User: What surface does this minibinder cover on its target, a YARHG domain-containing protein from Aerococcus?

Advisor: It covers a helical patch of aromatic side chains and a neighboring stretch rich in arginine. All structures and binding effects here are model predictions, not experimental findings.

User: These are the sequences.

Target: MPLAEAIALSDWERFWLKAAFERKAKQFQEEGYPEIRSQDIEAYFTTYAWKKEKPKRIRQKRQAVNALTANDYFDYAYLEASTLSVPKLDDMDISNLL

Starting binder: SLEEFIEEELDELEEFVDDIVEKLDEAVAAASGEDKEELKKKVEKKKKLLEKIKHYYRKRIRQSKSPEEAEDILETAFEMLIKYL

Co-folded model of the target and the binder:
Amino acid sequence: MPLAEAIALSDWERFWLKAAFERKAKQFQEEGYPEIRSQDIEAYFTTYAWKKEKPKRIRQKRQAVNALTANDYFDYAYLEASTLSVPKLDDMDISNLL
Amino acid sequence: SLEEFIEEELDELEEFVDDIVEKLDEAVAAASGEDKEELKKKVEKKKKLLEKIKHYYRKRIRQSKSPEEAEDILETAFEMLIKYL
Repeated sequence: MPLAEAIALSDWERFWLKAAFERKAKQFQEEGYPEIRSQDIEAYFTTYAWKKEKPKRIRQKRQAVNALTANDYFDYAYLEASTLSVPKLDDMDISNLL
Repeated sequence: SLEEFIEEELDELEEFVDDIVEKLDEAVAAASGEDKEELKKKVEKKKKLLEKIKHYYRKRIRQSKSPEEAEDILETAFEMLIKYL
């Protein structure tokens, strides 16, 4: 059956991408969006961008995070607010893995 | 060049292992009294295993014949390193 939920990141993917998500969230905060956190960036990719097509190569994944703009993010967030709330896939608790 | 790409991949592997070790050391530092010594012993065993896994995959990455092969090996190394946490 097709899943209605976000795609899962493997434990190593989440660990490896952690810094990239944090940098992007900080960048958006500095651009005037202080409420955006790293788990929001992660959710963007797992519920939307990578649901269509997930990059096959490690470097392409990090590059996709680095390339995300606020405009792209809020186009998604606006659509989400207009249709359905998506529960945050907030396993902010990286400590579960370590 | 392929050699330069391989060195970048080896750097990524080192950084990944260093990040895991940092997390393990933080867990030991946060532990209190009675459990701390047992956790220290477990962490030291895990660190030795991580070094063996890293050593093996460093050799495999250095023997790669293409950037694609090196990235596939690095991904496998990440999977193995996380599996043994």

Does E71D/F78I push the binder's affinity up or down?

Advisor: Down, by prediction. Binder E71 rests against target R57, and F78 against target W12, W16 and I58. The mutant has no reliable pose. Losing the broad aromatic ring may be the cost, but the substitutions aren't separated.

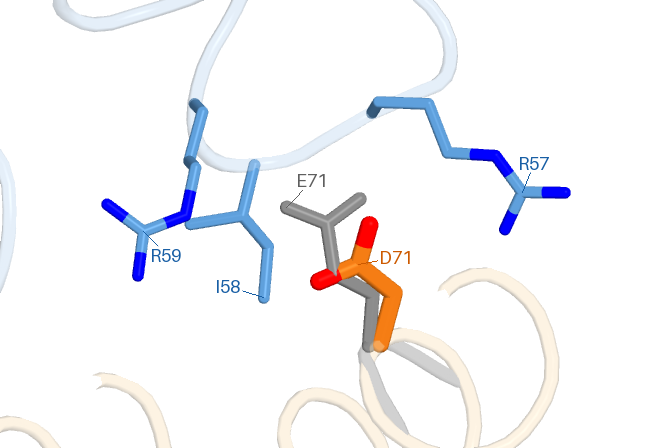
E71D on the earlier pose near target R57, I58 and R59, with the old side chain gray, the new orange and target residues blue. Only one of the repeated predictions is pictured each time, with dashes for its possible hydrogen bonds; the discussion ignores those that don't recur across predictions.

User: Is F5I/E71R a stronger binder?

Advisor: No, it is predicted to bind about as well. Unlike F5, I5 doesn't pack against target R59. R71 hydrogen-bonds to the target's K56 backbone but sits near positive R57 and K61. The pose shifts, and binder E8 and E9 switch salt bridges from R59 to R57. The starting design stays.

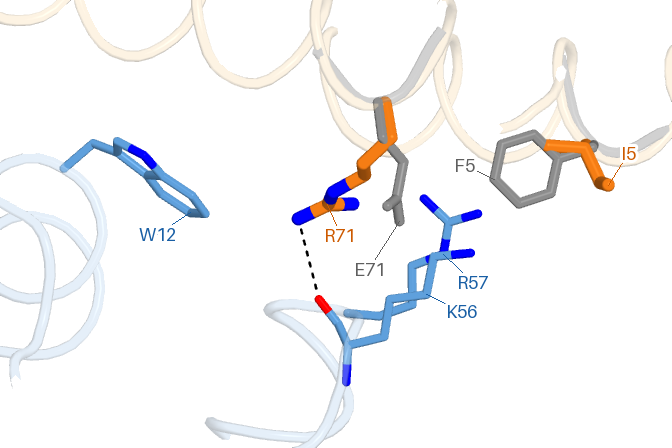
F5I/E71R near target W12, K56 and R57, with the old binder on the new pose.

User: After E68W/E79L/L85V, how well does it bind?

Advisor: Probably far less well. Binder E68 lies against target R57 and E79 against W12, while L85 has no steady contact. No trustworthy pose emerges, so the cause is unclear.

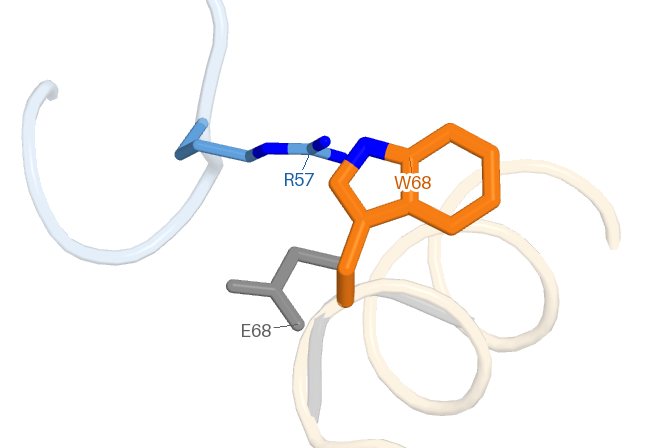
E68W on the earlier pose, beside target R57.

User: Is E9D/E12K/E71A bad news for binding?

Advisor: Yes, predicted binding suffers badly, with no dependable pose. Binder E9 salt-bridges target R59, E12 pairs with R62 and hydrogen-bonds to W16, and E71 touches R57. Removing two acids and adding a lysine plausibly clashes with this positive surface.

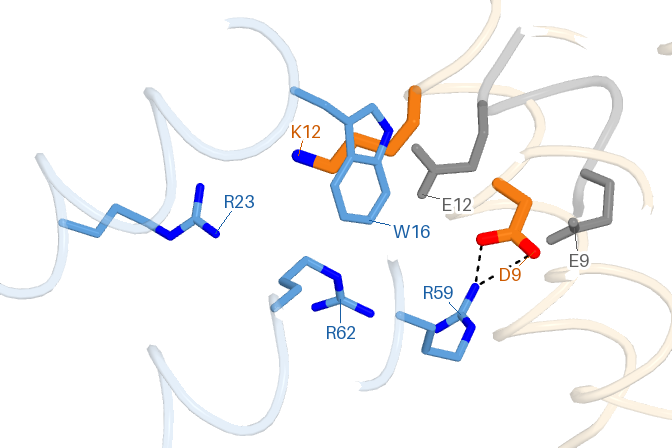
E9D/E12K near target W16, R23, R59 and R62.

User: Explain what E12V/D72E does to binding.

Advisor: It enhances predicted binding. V12 trades the glutamate's polar bonds for packing against target W16 and R59, while E72 loses the aspartate's bridge to R57. Elsewhere, binder E15 meets W16 and D19 bridges R62, which may compensate. This becomes the current lead.

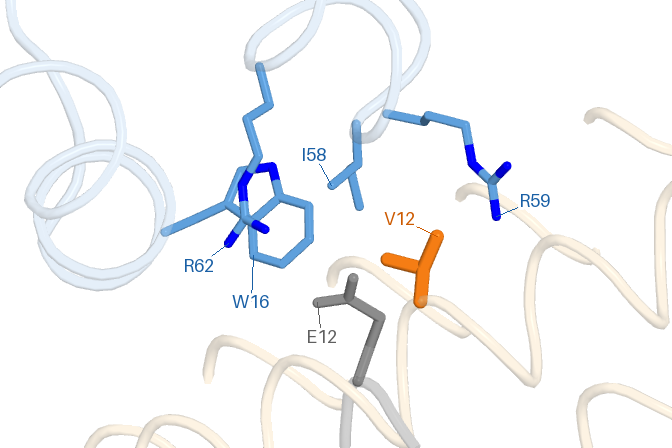
E12V among target W16, I58, R59 and R62.

User: Does E15T/I20V/L74Y move affinity up or down?

Advisor: Sharply down, in the model. In the current lead, E15 touches target W16 and bridges R62, I20 touches F15, and L74 touches I58. The mutant finds no convincing pose, and a lost charge pair or disturbed packing could be responsible.

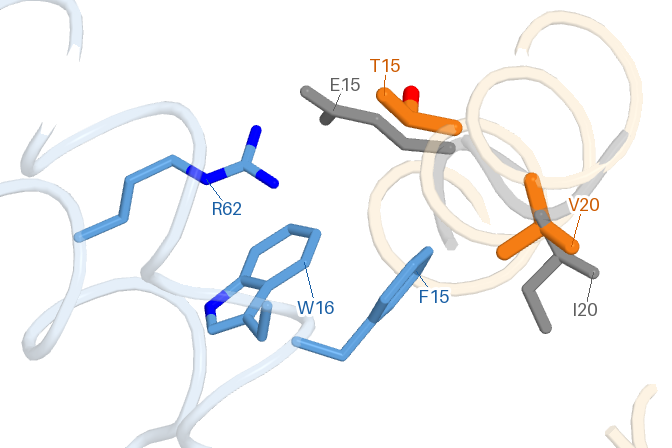
E15T/I20V on the earlier pose, near target F15, W16 and R62.

User: Is D11N/D19L/E75D stronger?

Advisor: No, it is predicted to be weaker. Binder position 11 loses a faint touch on target R59. L19 keeps contact with F15 but cannot bridge R62, and the shorter D75 only grazes W12. Binder E71 and L74 also leave target I58, which may matter.

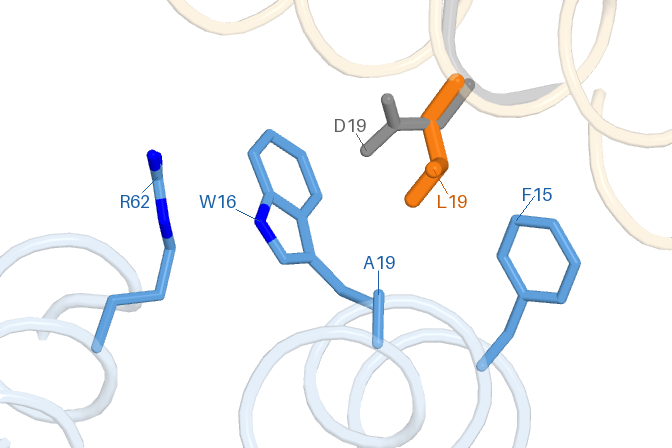
D19L near target F15, W16, A19 and R62.

User: How well does it bind after D19L/E71D?

Advisor: Probably better than before. L19 gives up the bridge to target R62 but lies against both F15 and W16, a natural setting for a nonpolar side chain. D71 keeps the glutamate's contacts with target R57 and I58, including a hydrogen bond to the I58 backbone. Both substitutions appear in earlier losing mutants, so context matters. They carry forward in the current lead.

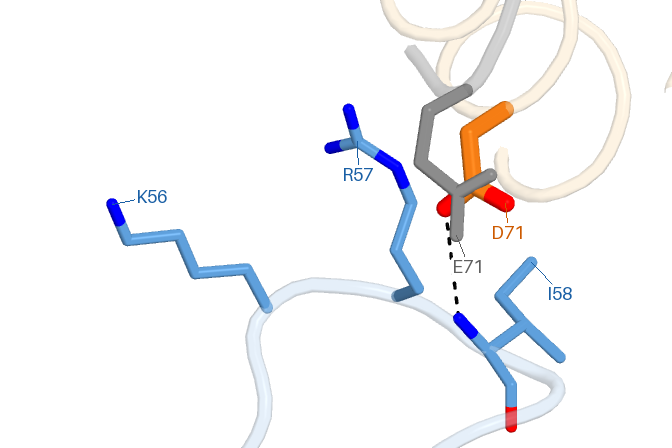
E71D beside target K56, R57 and I58.

User: Is E15D/D71N bad news?

Advisor: Yes, predicted binding drops steeply and the pose is uncertain. Binder E15 reaches target W16 and R62, which a shorter aspartate may not manage. N71 also removes a negative charge beside target R57. Either could contribute.

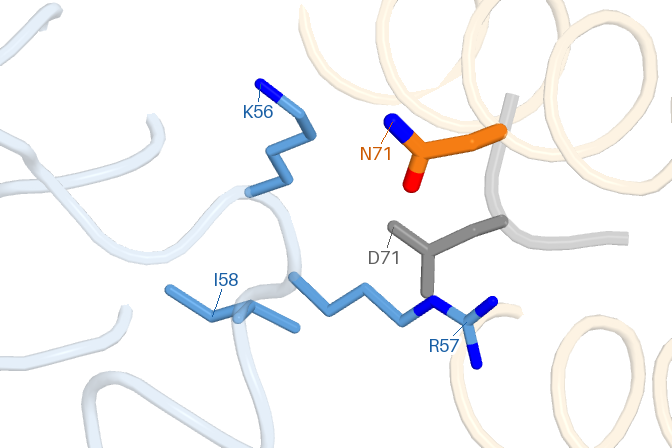
D71N near target K56, R57 and I58.

User: Explain what E9F/L19M does.

Advisor: It severely impairs predicted binding, leaving no credible pose. Binder E9 bridges target R59, and L19 covers F15 and W16. A bulky ring or a more flexible methionine may fit poorly, but the contacts can't say which.

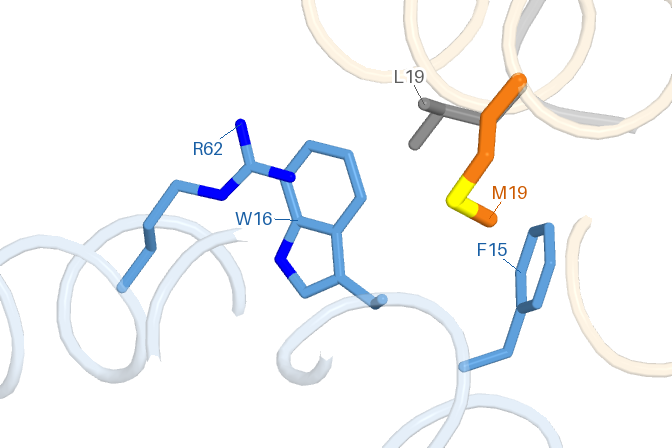
L19M on the earlier pose, near target F15, W16 and R62.

User: Up or down for D71N/E75M/I82V?

Advisor: Far down, by prediction. N71 loses the backbone bond to target I58 and only brushes K56 and R57. M75 adds I58 to its W12 contact, but the smaller V82 keeps target D11 and W12 while losing F15. Binder L74 also leaves I58, and F78 leaves W16. Thinner hydrophobic packing is a plausible cost.

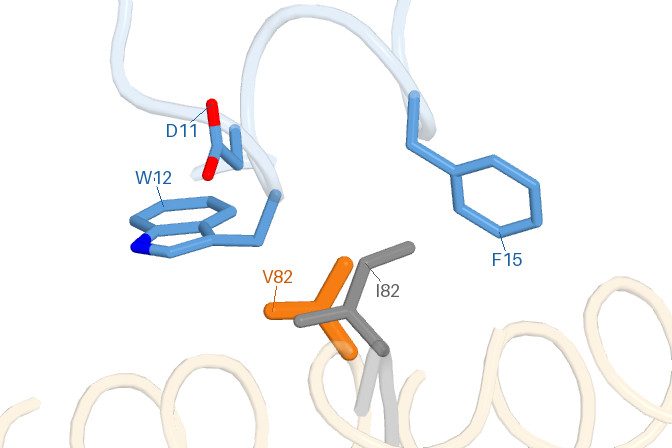
I82V against target D11, W12 and F15.

User: Is E9V/V12E/I82F a stronger binder?

Advisor: Yes, it is predicted to be stronger. V9 packs against target R59 instead of bridging it, while the restored E12 bridges R59 and R62 and hydrogen-bonds to W16. F82 meets the same target D11, W12 and F15 with a larger, aromatic surface. Binder D71 gains a bridge to R59 and loses its I58 backbone bond. The three share the credit, and this is now the current lead.

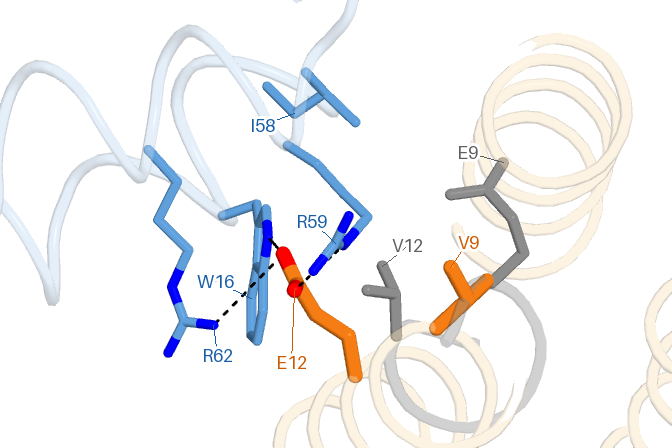
E9V/V12E near target W16, I58, R59 and R62.

User: After E15K/E72M, how well does it bind?

Advisor: Probably less well. K15 loses the glutamate's bridge to target R62 and hardly reaches W16, while M72 touches R57 as E72 does in the current lead. Reversing the charge beside R62 seems the likelier cause.

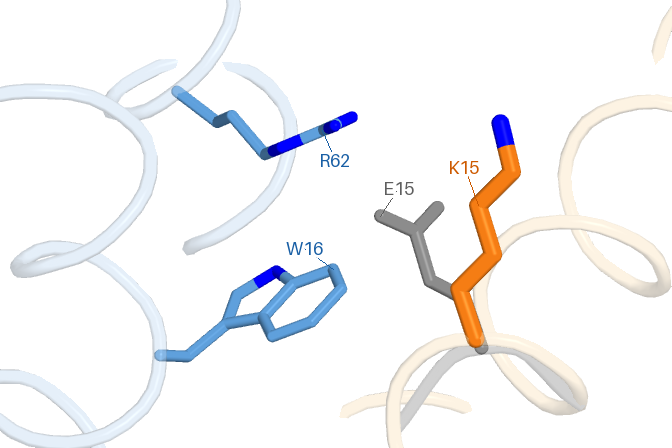
E15K beside target W16 and R62.

User: Is F5V/K45R/E75D bad news for binding?

Advisor: No, predicted binding rises. V5 only skims target R59, where F5 packs, and binder position 45 makes no lasting contact either way. D75 keeps the glutamate's packing on target W12, R57 and I58, its R57 bridge and its I58 backbone bond. Binder L74 moves from R59 to I58, while E12 loses its W16 hydrogen bond and R59 bridge. These contacts don't clearly explain the gain, but this becomes the current lead.

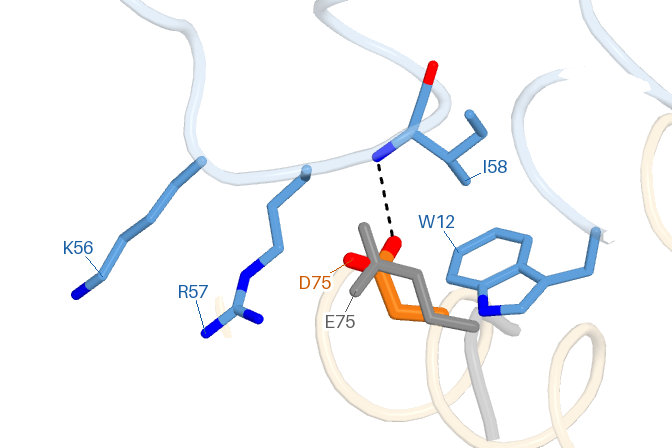
E75D among target W12, K56, R57 and I58.

User: Explain the effect of F16T/I20V/F82V.

Advisor: It greatly impairs predicted binding, and no reliable pose remains. All three binder positions touch target F15, with F16 also on W16 and F82 on D11 and W12. Shrinking them together probably strips much of the cover from the aromatic patch.

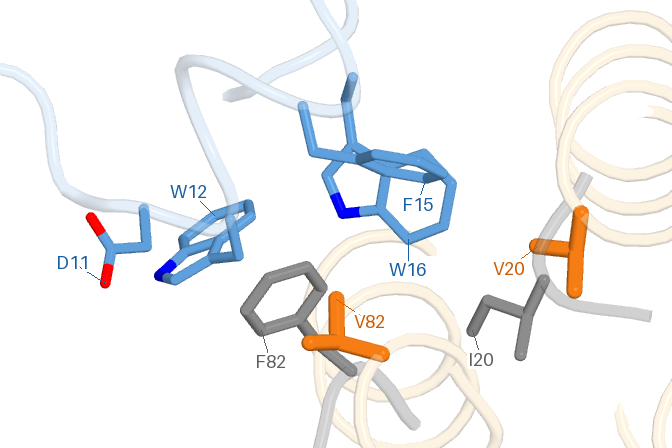
I20V/F82V near target D11, W12, F15 and W16.

User: Which way does V5A/E68D push affinity?

Advisor: Neither direction, the model suggests. A5 loses a marginal contact with target R59, and D68 preserves the salt bridge to R57. Binder E12 regains its R59 bridge as D75 loses its bridge to R57, perhaps an even trade. The current lead stays.

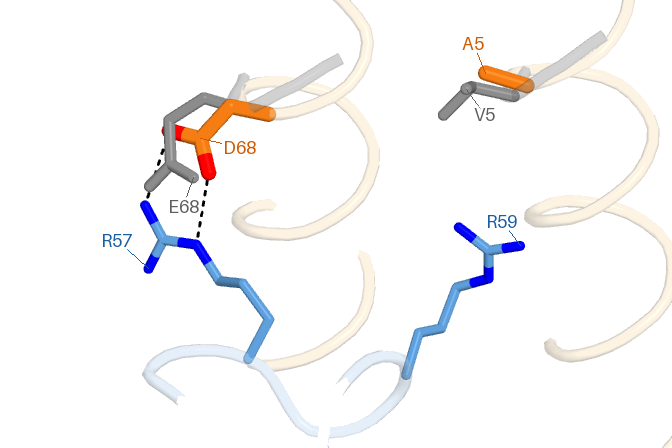
V5A/E68D near target R57 and R59.

User: Is F78H/E79D stronger?

Advisor: No, it is predicted to be much weaker. H78 still touches target W12 and W16, even hydrogen-bonding to W16, but loses I58. D79 keeps the glutamate's W12 contact. A smaller, polar ring probably suits this hydrophobic spot poorly, though it isn't tried alone.

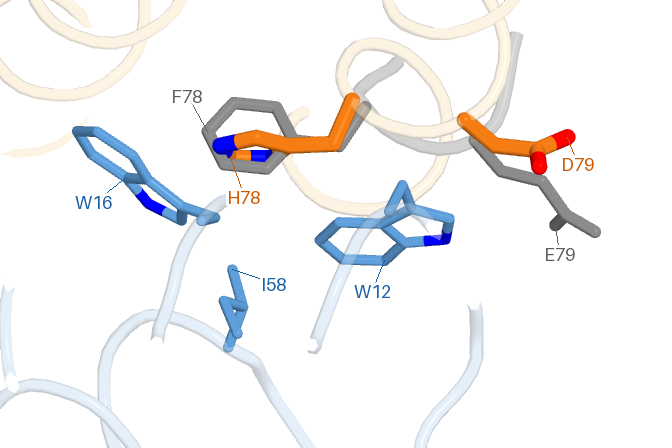
F78H/E79D against target W12, W16 and I58.

User: Which design is best overall, and what does this target want?

Advisor: The best is the F5V/K45R/E75D mutant, which also carries E9V, D19L, E71D, D72E and I82F. It is predicted to bind far better than the start, with a confidently modelled interface.

Final binder: SLEEVIEEVLDELEEFVDLIVEKLDEAVAAASGEDKEELKKKVERKKKLLEKIKHYYRKRIRQSKSPEEADEILDTAFEMLFKYL

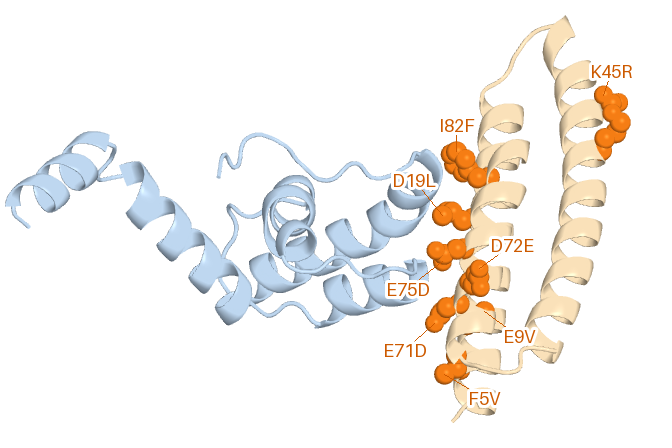
The final complex, with the target pale blue, the binder pale orange and side chains that differ from the start as orange spheres.

The predictions favor broad hydrophobic cover over target W12, F15, W16 and I58, supplied by binder F16, F78 and F82 with L19, I20 and L74. Around it they favor acids: binder E8 and D71 for target R59, E12 and E15 for R62, and E68 and D75 for R57, with D75 also bonding to the I58 backbone. Binder position 5 tolerates smaller side chains, and valine appears in improved designs at 9 and 12, so not every salt bridge is needed.

They argue against lysine at binder positions 12 or 15, replacing E15 or F78, asparagine at 71, and shrinking 16, 20 or 82. Every mutant combines substitutions, so each preference remains an inference.